# Substitutions in a minibinder for 5-formyltetrahydrofolate cyclo-ligase

The target was 5-formyltetrahydrofolate cyclo-ligase from Flavobacteriaceae.

Target sequence: MNKQALRTLYKQKRAAITPTQQALLSQQIALQTLQLPIWDKQVFHCFLSILSFGEVDTSYLIRLILERGKQLVVSRTVMETVRMEHFLYDPSLIQTNNKWHIPEPQGGTLVKSEEIEVVFIPLLAYDIKGNRVGYGKGFYDHFLAECLTTTLKVGLSFFLPETAIEGIRKEDIPLDYVLTPERVFKF

Starting binder: SEFVAEALKDPDEIEIFLAVFERYKEQVREERKENGKDGGDLTDEEWEELMRHFLEYFMFFYMPDDDDQ

Co-folded model of the target and the binder:
Amino acid sequence: MNKQALRTLYKQKRAAITPTQQALLSQQIALQTLQLPIWDKQVFHCFLSILSFGEVDTSYLIRLILERGKQLVVSRTVMETVRMEHFLYDPSLIQTNNKWHIPEPQGGTLVKSEEIEVVFIPLLAYDIKGNRVGYGKGFYDHFLAECLTTTLKVGLSFFLPETAIEGIRKEDIPLDYVLTPERVFKF
Amino acid sequence: SEFVAEALKDPDEIEIFLAVFERYKEQVREERKENGKDGGDLTDEEWEELMRHFLEYFMFFYMPDDDDQ
Repeated sequence: MNKQALRTLYKQKRAAITPTQQALLSQQIALQTLQLPIWDKQVFHCFLSILSFGEVDTSYLIRLILERGKQLVVSRTVMETVRMEHFLYDPSLIQTNNKWHIPEPQGGTLVKSEEIEVVFIPLLAYDIKGNRVGYGKGFYDHFLAECLTTTLKVGLSFFLPETAIEGIRKEDIPLDYVLTPERVFKF
Repeated sequence: SEFVAEALKDPDEIEIFLAVFERYKEQVREERKENGKDGGDLTDEEWEELMRHFLEYFMFFYMPDDDDQ
């Protein structure tokens, strides 16, 4: 299937997940990280979930990262340039836009992309080769291009992989792992 | 709603938006209860205003650019 057809399909699949299921499955996904060879790393990036979009709720994963004594990096988007600004996590600086329920850091200590060792990546779909389909804006493609090639790229999904995604470009950066509620996929 | 259909045009995206907006509405209602609004709901006019703003956000963040086909 092409990327646009997959975006529509997986937005529909997400919409079918209830808030109770979203919470339960997201807790299971956070626990799957314990199987990954990431815990010798110190600097972790994670997105702050937009729950109304049916994203994996990263609050459980974030709690686990902090409990294990790791540095957590979060981001806000800069729409004009299709890039992200990265900050050390400080819960006192996270503002939920009450109008939109979109959590973003309001500032803090900036972190360079080269300092990040593990990135947790939102996606709609992925395939058995580690290719991904996001929302189609290119934020993570730009971000990952700025990271070191050794940075571990971990997708989060409620769903199983597709066999193949059509329209993958040469410059697209594949994932190293995807975590689902029941298993880990390695590419 | 007519302005949603005019903006999105694609029936699948319209259906997705409406489902996402219903989940957003429940988040708004829960936040209002936590802030002591006594479960009083927004008016239809207030919901329409929020829907218009949320639609702009949805189109910007949740819909692809043409270049990422």

Nothing was measured: all structures and binding outcomes were computed predictions.

## Step 1: p.Phe54Asp + p.Phe60Trp

In the binder's third helix, Phe54 grazed target Ser52, Phe53 and Trp100, while Phe60 rested on target Met79 and hydrogen-bonded through its backbone to Lys137. The pair was predicted to be severely damaging, and the starting design remained the incumbent. No reliable pose emerged. A charge beside aromatic rings or excess bulk at 60 could have been responsible.

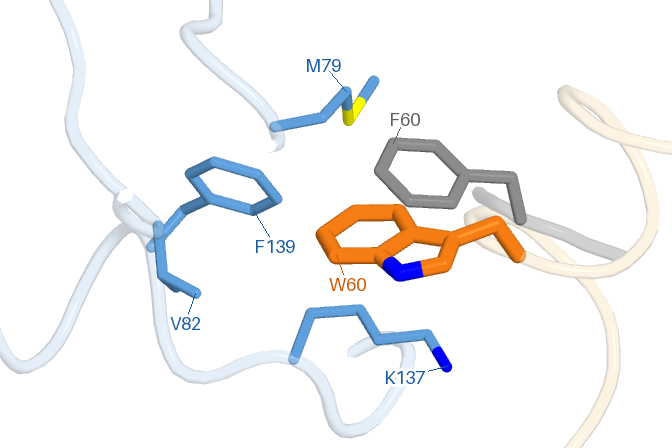
The binder's p.Phe60Trp with target Met79, Lys137 and Phe139, showing the old side chain in gray, the new in orange and target residues in blue. Each close-up shows one of several predicted models, with close polar atoms joined by dashes; a bond that most other predictions lack is treated as absent in the text.

## Step 2: p.Phe54Tyr + p.Phe61Val

Binder Phe54 made only glancing contact, and Phe61, in the same helix, lay against target Thr77 and Met79. The variant was superior by the score and became the incumbent. Tyr54 hydrogen-bonded to target Ser52, and both new residues leaned on target Phe53. The hydroxyl plausibly anchored a loose ring, though valine may have contributed too.

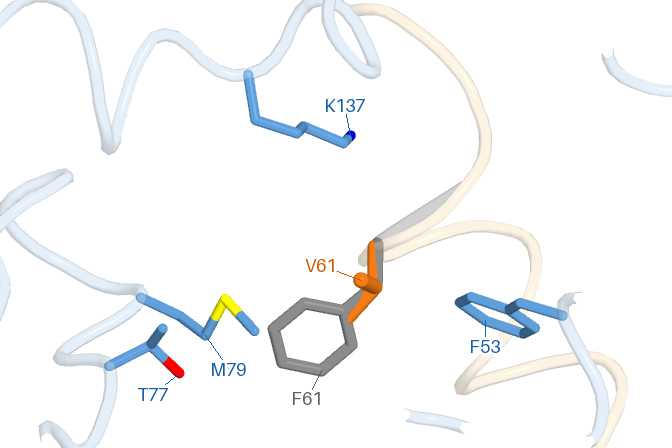
The binder's p.Phe61Val with target Phe53, Thr77 and Met79.

## Step 3: p.Glu13Asn + p.Tyr24Trp

In the binder's second helix, Glu13 formed a salt bridge with target Lys11, and Tyr24 touched and hydrogen-bonded to target His101. These substitutions were predicted to diminish binding and were dropped. Trp24 reached target Ser52, Trp100 and His101, but Asn13 held no lasting contact. Losing the charge pair may have outweighed the larger ring's gains.

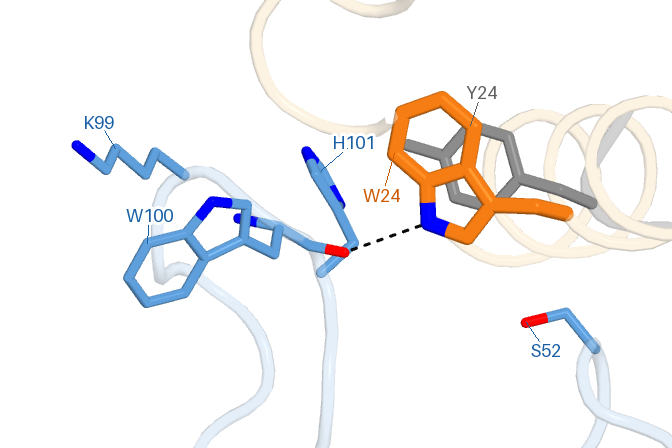
The binder's p.Tyr24Trp with target Ser52, Trp100 and His101.

## Step 4: p.Tyr57Phe + p.Phe60Met

Binder Tyr57 nestled among target Ile50, Phe53, Trp100 and Ile102; Phe60 met target Met79 and Lys137. By the model, the variant was more likely to bind, and it took over as incumbent. Phe57 kept the same partners, while Met60 added target Trp100. This greasy patch may have suited a ring without a hydroxyl, a flexible methionine, or both.

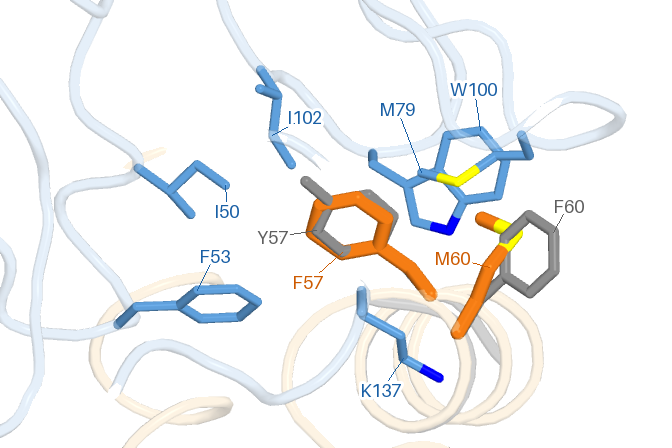
The binder's p.Tyr57Phe + p.Phe60Met with target Ile50, Phe53, Met79, Trp100 and Ile102.

## Step 5: p.Glu13Arg + p.Ile16Gly

Binder Glu13 paired with target Lys11, and Ile16, a turn along, covered target Lys11 and Gln12. The result was far inferior by the score and was discarded. Neither new residue engaged the target steadily. Arginine probably repelled the lysine, while glycine removed packing and may have loosened the helix.

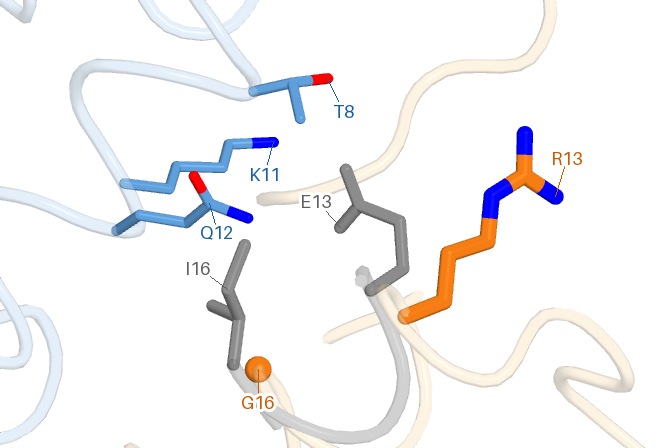
The binder's p.Glu13Arg + p.Ile16Gly with target Thr8, Lys11 and Gln12.

## Step 6: p.Ile16Glu + p.Asp68Tyr

Binder Ile16 sat on target Lys11 and Gln12, and Asp68, in the binder's tail, formed a salt bridge with target Arg7. Predicted binding diminished sharply, so the incumbent stayed. Glu16 touched only target Lys11. Tyr68 spread over target Gly136 to Gly138 and hydrogen-bonded to Asp141, but the salt bridges from binder positions 13 and 68 vanished, apparently a poor trade.

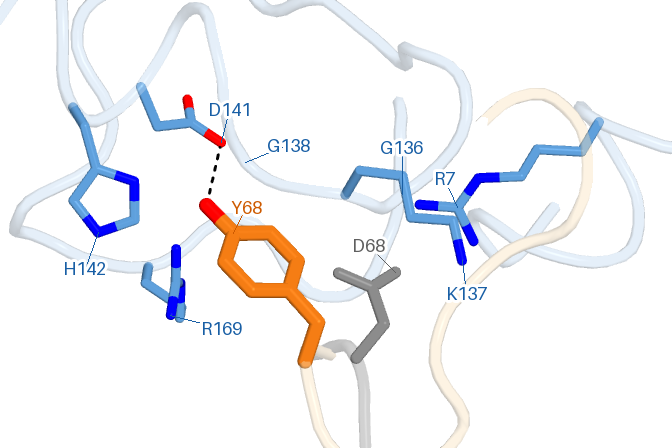
The binder's p.Asp68Tyr with target Arg7, Gly136, Lys137, Gly138 and Asp141.

## Step 7: p.Val61Trp + p.Met63Lys

Binder Val61 touched target Phe53, and the backbone of Met63, in the tail, hydrogen-bonded to target Lys137. The pair was predicted to be damaging and was set aside. Trp61 added target Thr77, Met79 and Phe139, yet Lys63 lost the hydrogen bond, and binder Asp65 lost its bond to target Gly136. Bulk or positive charge may have displaced the tail.

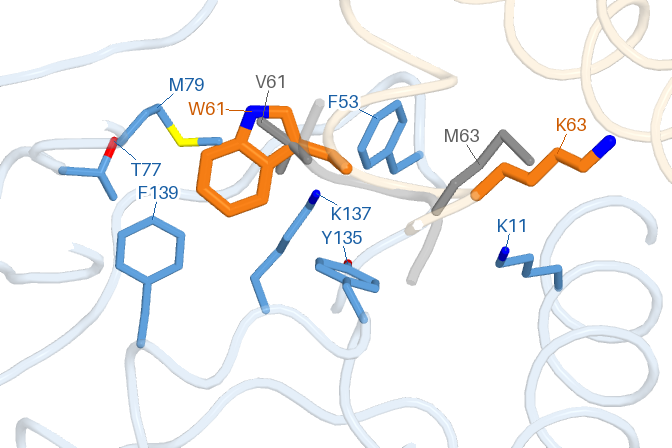
The binder's p.Val61Trp + p.Met63Lys with target Phe53, Met79, Lys137 and Phe139.

## Step 8: p.Val20Glu + p.Tyr54Phe

Val20, in the binder's second helix, lay on target Ser52 and Phe53, and binder Tyr54 hydrogen-bonded to that serine. This variant was much less likely to bind, by the model, and was rejected. Both new residues contacted target Ser52 and Phe53, but the hydrogen bond was gone. Pressing a carboxylate against an aromatic ring probably added to the cost.

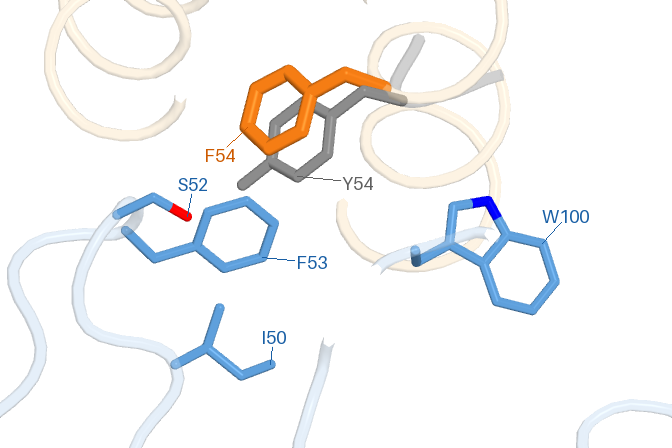
The binder's p.Tyr54Phe with target Ser52 and Phe53.

## Step 9: p.Val28Ile + p.Glu31Ile

Late in the binder's second helix, Val28 and Glu31 both touched target His101. The substitutions were predicted to be tolerated, leaving the incumbent in place. Ile28 kept the contact and Ile31 only skimmed the histidine, suggesting little reward for extra hydrophobic surface here.

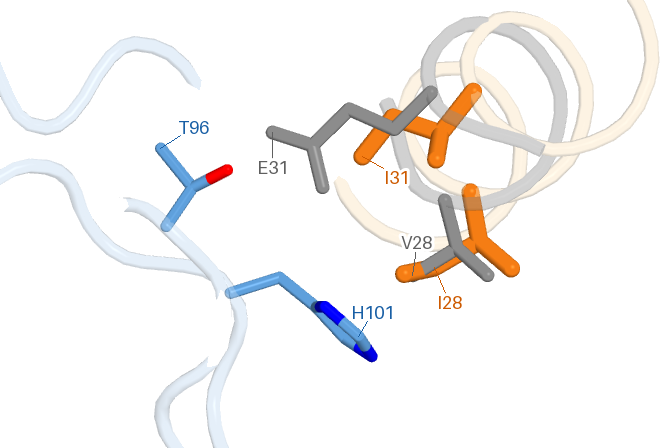
The binder's p.Val28Ile + p.Glu31Ile with target Thr96 and His101.

## Step 10: p.Val20Ala + p.Phe58Tyr

Binder Val20 pressed on target Ser52 and Phe53, while Phe58, in the third helix, brushed Phe53. The pair was predicted to boost binding and became the incumbent. Ala20 and Tyr58 made only faint contacts, but binder Tyr54 now settled against target Ser52. A smaller residue at 20 may have eased crowding, although the contacts offered no clear explanation.

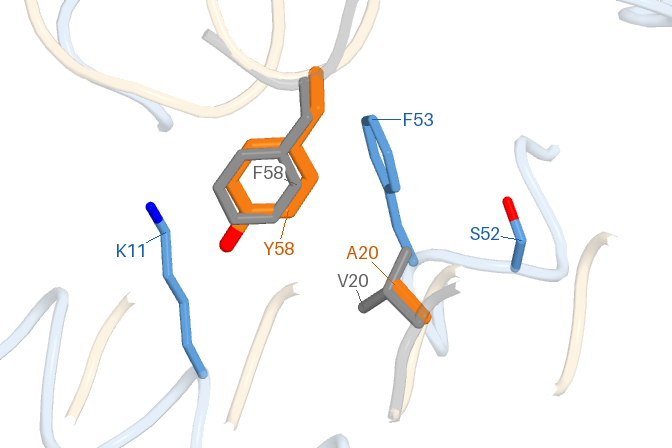
The binder's p.Val20Ala + p.Phe58Tyr with target Lys11, Ser52 and Phe53.

## Step 11: p.Asp12Asn + p.Glu31Arg

In the binder's second helix, Asp12 touched target Thr8, and Glu31 now hydrogen-bonded to target His101. The variant was about level by the score and was not adopted. Asn12 added a hydrogen bond to target Gln12, and Arg31 lay against His101. Neither acidic charge seemed essential.

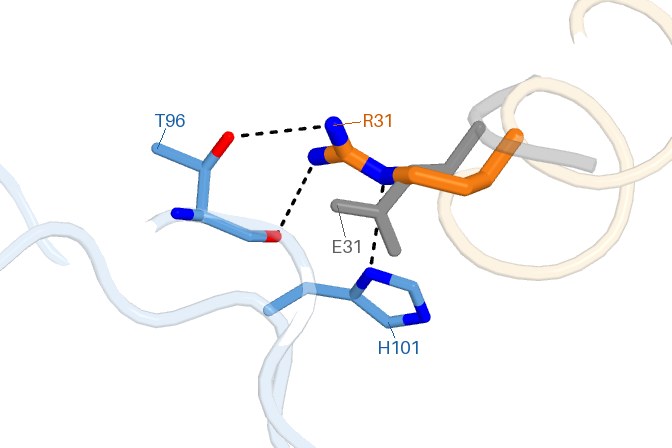
The binder's p.Glu31Arg with target Thr96 and His101.

## Step 12: p.Tyr24His + p.Glu31Asp

Binder Tyr24 rested on target Trp100 and His101, with Glu31 bonded to the latter. Predicted binding hardly changed, and the incumbent stood. His24 touched target Ser52 and His101 and hydrogen-bonded to the Trp100 backbone, while the shorter Asp31 lost contact. A polar ring seemed an adequate replacement at 24.

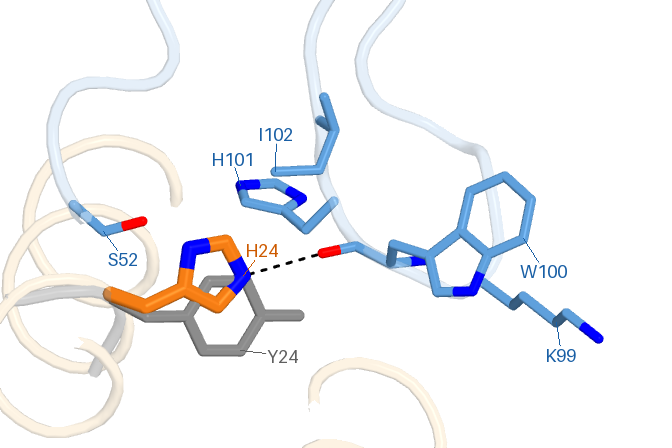
The binder's p.Tyr24His with target Ser52, Trp100 and His101.

## Step 13: p.Phe57Tyr + p.Met63Gly

Binder Phe57 occupied the target's hydrophobic patch, and the Met63 backbone held target Lys137. The variant proved inferior by the score and was dropped. Tyr57 kept the same neighbors, but binder positions 60 and 63 lost their bonds to Lys137, and binder Pro64 left target Arg7 and Gly136. Glycine may have slackened the tail; the restored hydroxyl could also have hurt.

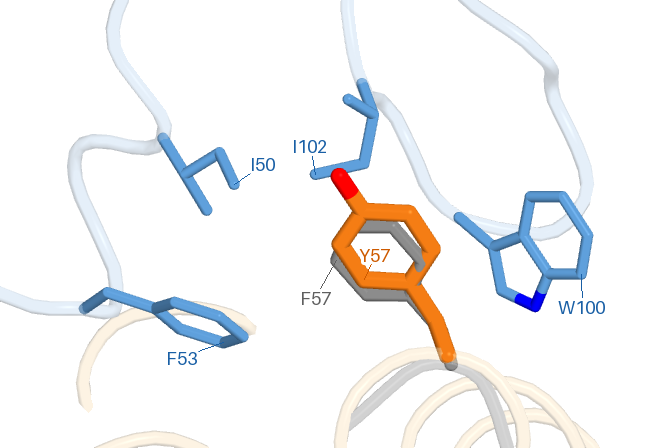
The binder's p.Phe57Tyr with target Ile50, Phe53, Trp100 and Ile102.

## Step 14: p.Arg23Ala + p.Gln69Arg

Arg23, in the binder's second helix, touched target Ser52 and hydrogen-bonded to the Ile17 backbone; the binder's terminal Gln69 grazed target Gln4. The pair was predicted to be tolerated but was not kept. Ala23 retained only the serine contact, and Arg69 approached the like-charged target Arg169. Both changes may have been too exposed to matter much.

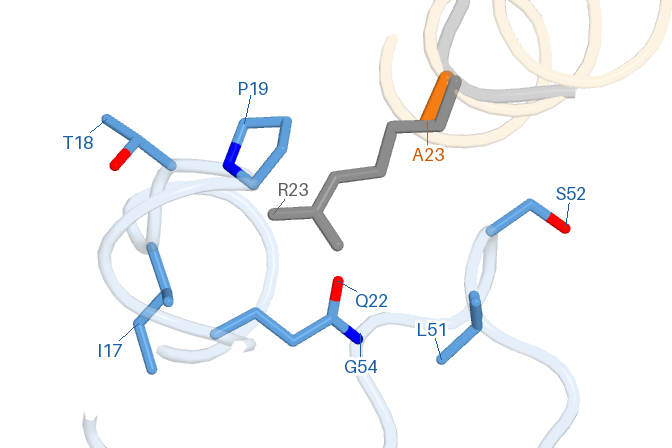
The binder's p.Arg23Ala with target Ile17 and Ser52.

## Step 15: p.Glu56Asp + p.Phe57Pro

Binder Glu56 formed a salt bridge with target Lys99, next to Phe57 in the hydrophobic patch. The model rated this variant less likely to bind, and the incumbent remained. Asp56 seemed too short to reach the lysine, and Pro57 touched only target Trp100. Proline may also have distorted the third helix.

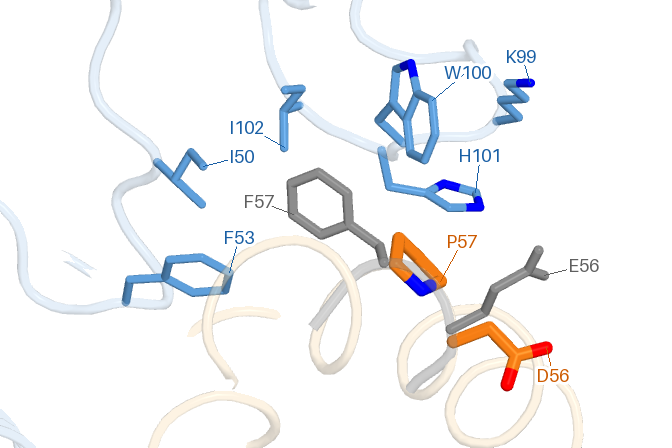
The binder's p.Glu56Asp + p.Phe57Pro with target Ile50, Phe53, Lys99, Trp100 and Ile102.

## Step 16: p.Ala20Met + p.Tyr24Phe

Binder Ala20 skimmed target Ser52, and Tyr24 lay on target Trp100 and His101. These substitutions were predicted to diminish binding and were rejected. Phe24 kept only His101. Met20 pressed on target Ser52 and Phe53, while binder Val61 lost contact with Phe53 and Tyr62 lost its hydrogen bond to that residue's backbone, consistent with crowding.

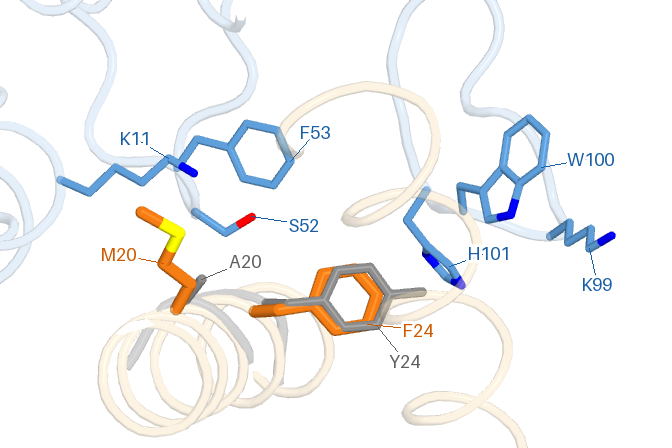
The binder's p.Ala20Met + p.Tyr24Phe with target Ser52, Phe53, Trp100 and His101.

## The final design

The best design came from step 10 and was far superior to the start by the score, with a confidently predicted interface. It carried p.Val20Ala + p.Phe54Tyr + p.Tyr57Phe + p.Phe58Tyr + p.Phe60Met + p.Phe61Val.

Final binder: SEFVAEALKDPDEIEIFLAAFERYKEQVREERKENGKDGGDLTDEEWEELMRHYLEFYMMVYMPDDDDQ

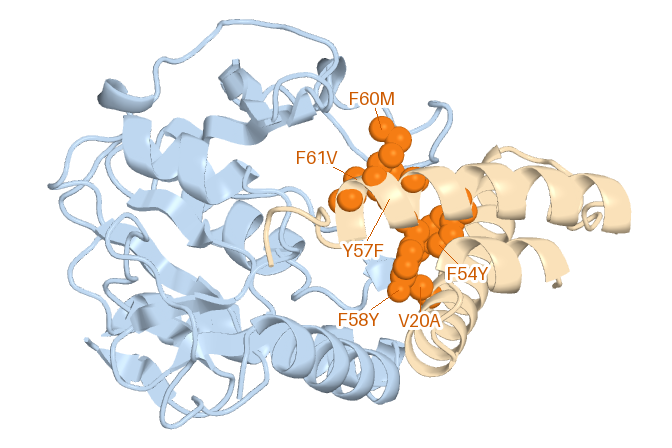
The whole final complex, with the target pale blue, the binder pale orange and side chains differing from the start as orange spheres.

## What the target wanted

Substitutions came in pairs, so individual preferences remained inferences. The predictions favored a hydrophobic third helix: binder Phe57 against target Ile50, Phe53, Trp100 and Ile102, flexible Met60 on target Met79, and compact Val61 on target Phe53. They also favored a hydroxyl-bearing ring at binder 54 for target Ser52, and small Ala20 together with Tyr58.

Around that core, the favored design kept binder Glu13 and Ile16 at target Lys11, Glu56 at target Lys99, and Tyr24, for which histidine seemed acceptable, at target His101. Binder Tyr62, never varied, contacted target Lys11, Arg14, Phe53 and Tyr135, while the tail from Met63 to Asp68 followed target Gly136 and Lys137. Binder positions 12, 23, 28, 31 and 69 appeared permissive.

The predictions argued against losing the acid at binder 13 or the packing at 16, and against large or charged residues at 20, aspartate at 54, proline at 57, tryptophan at 24, 60 or 61, lysine or glycine at 63, and tyrosine at 68.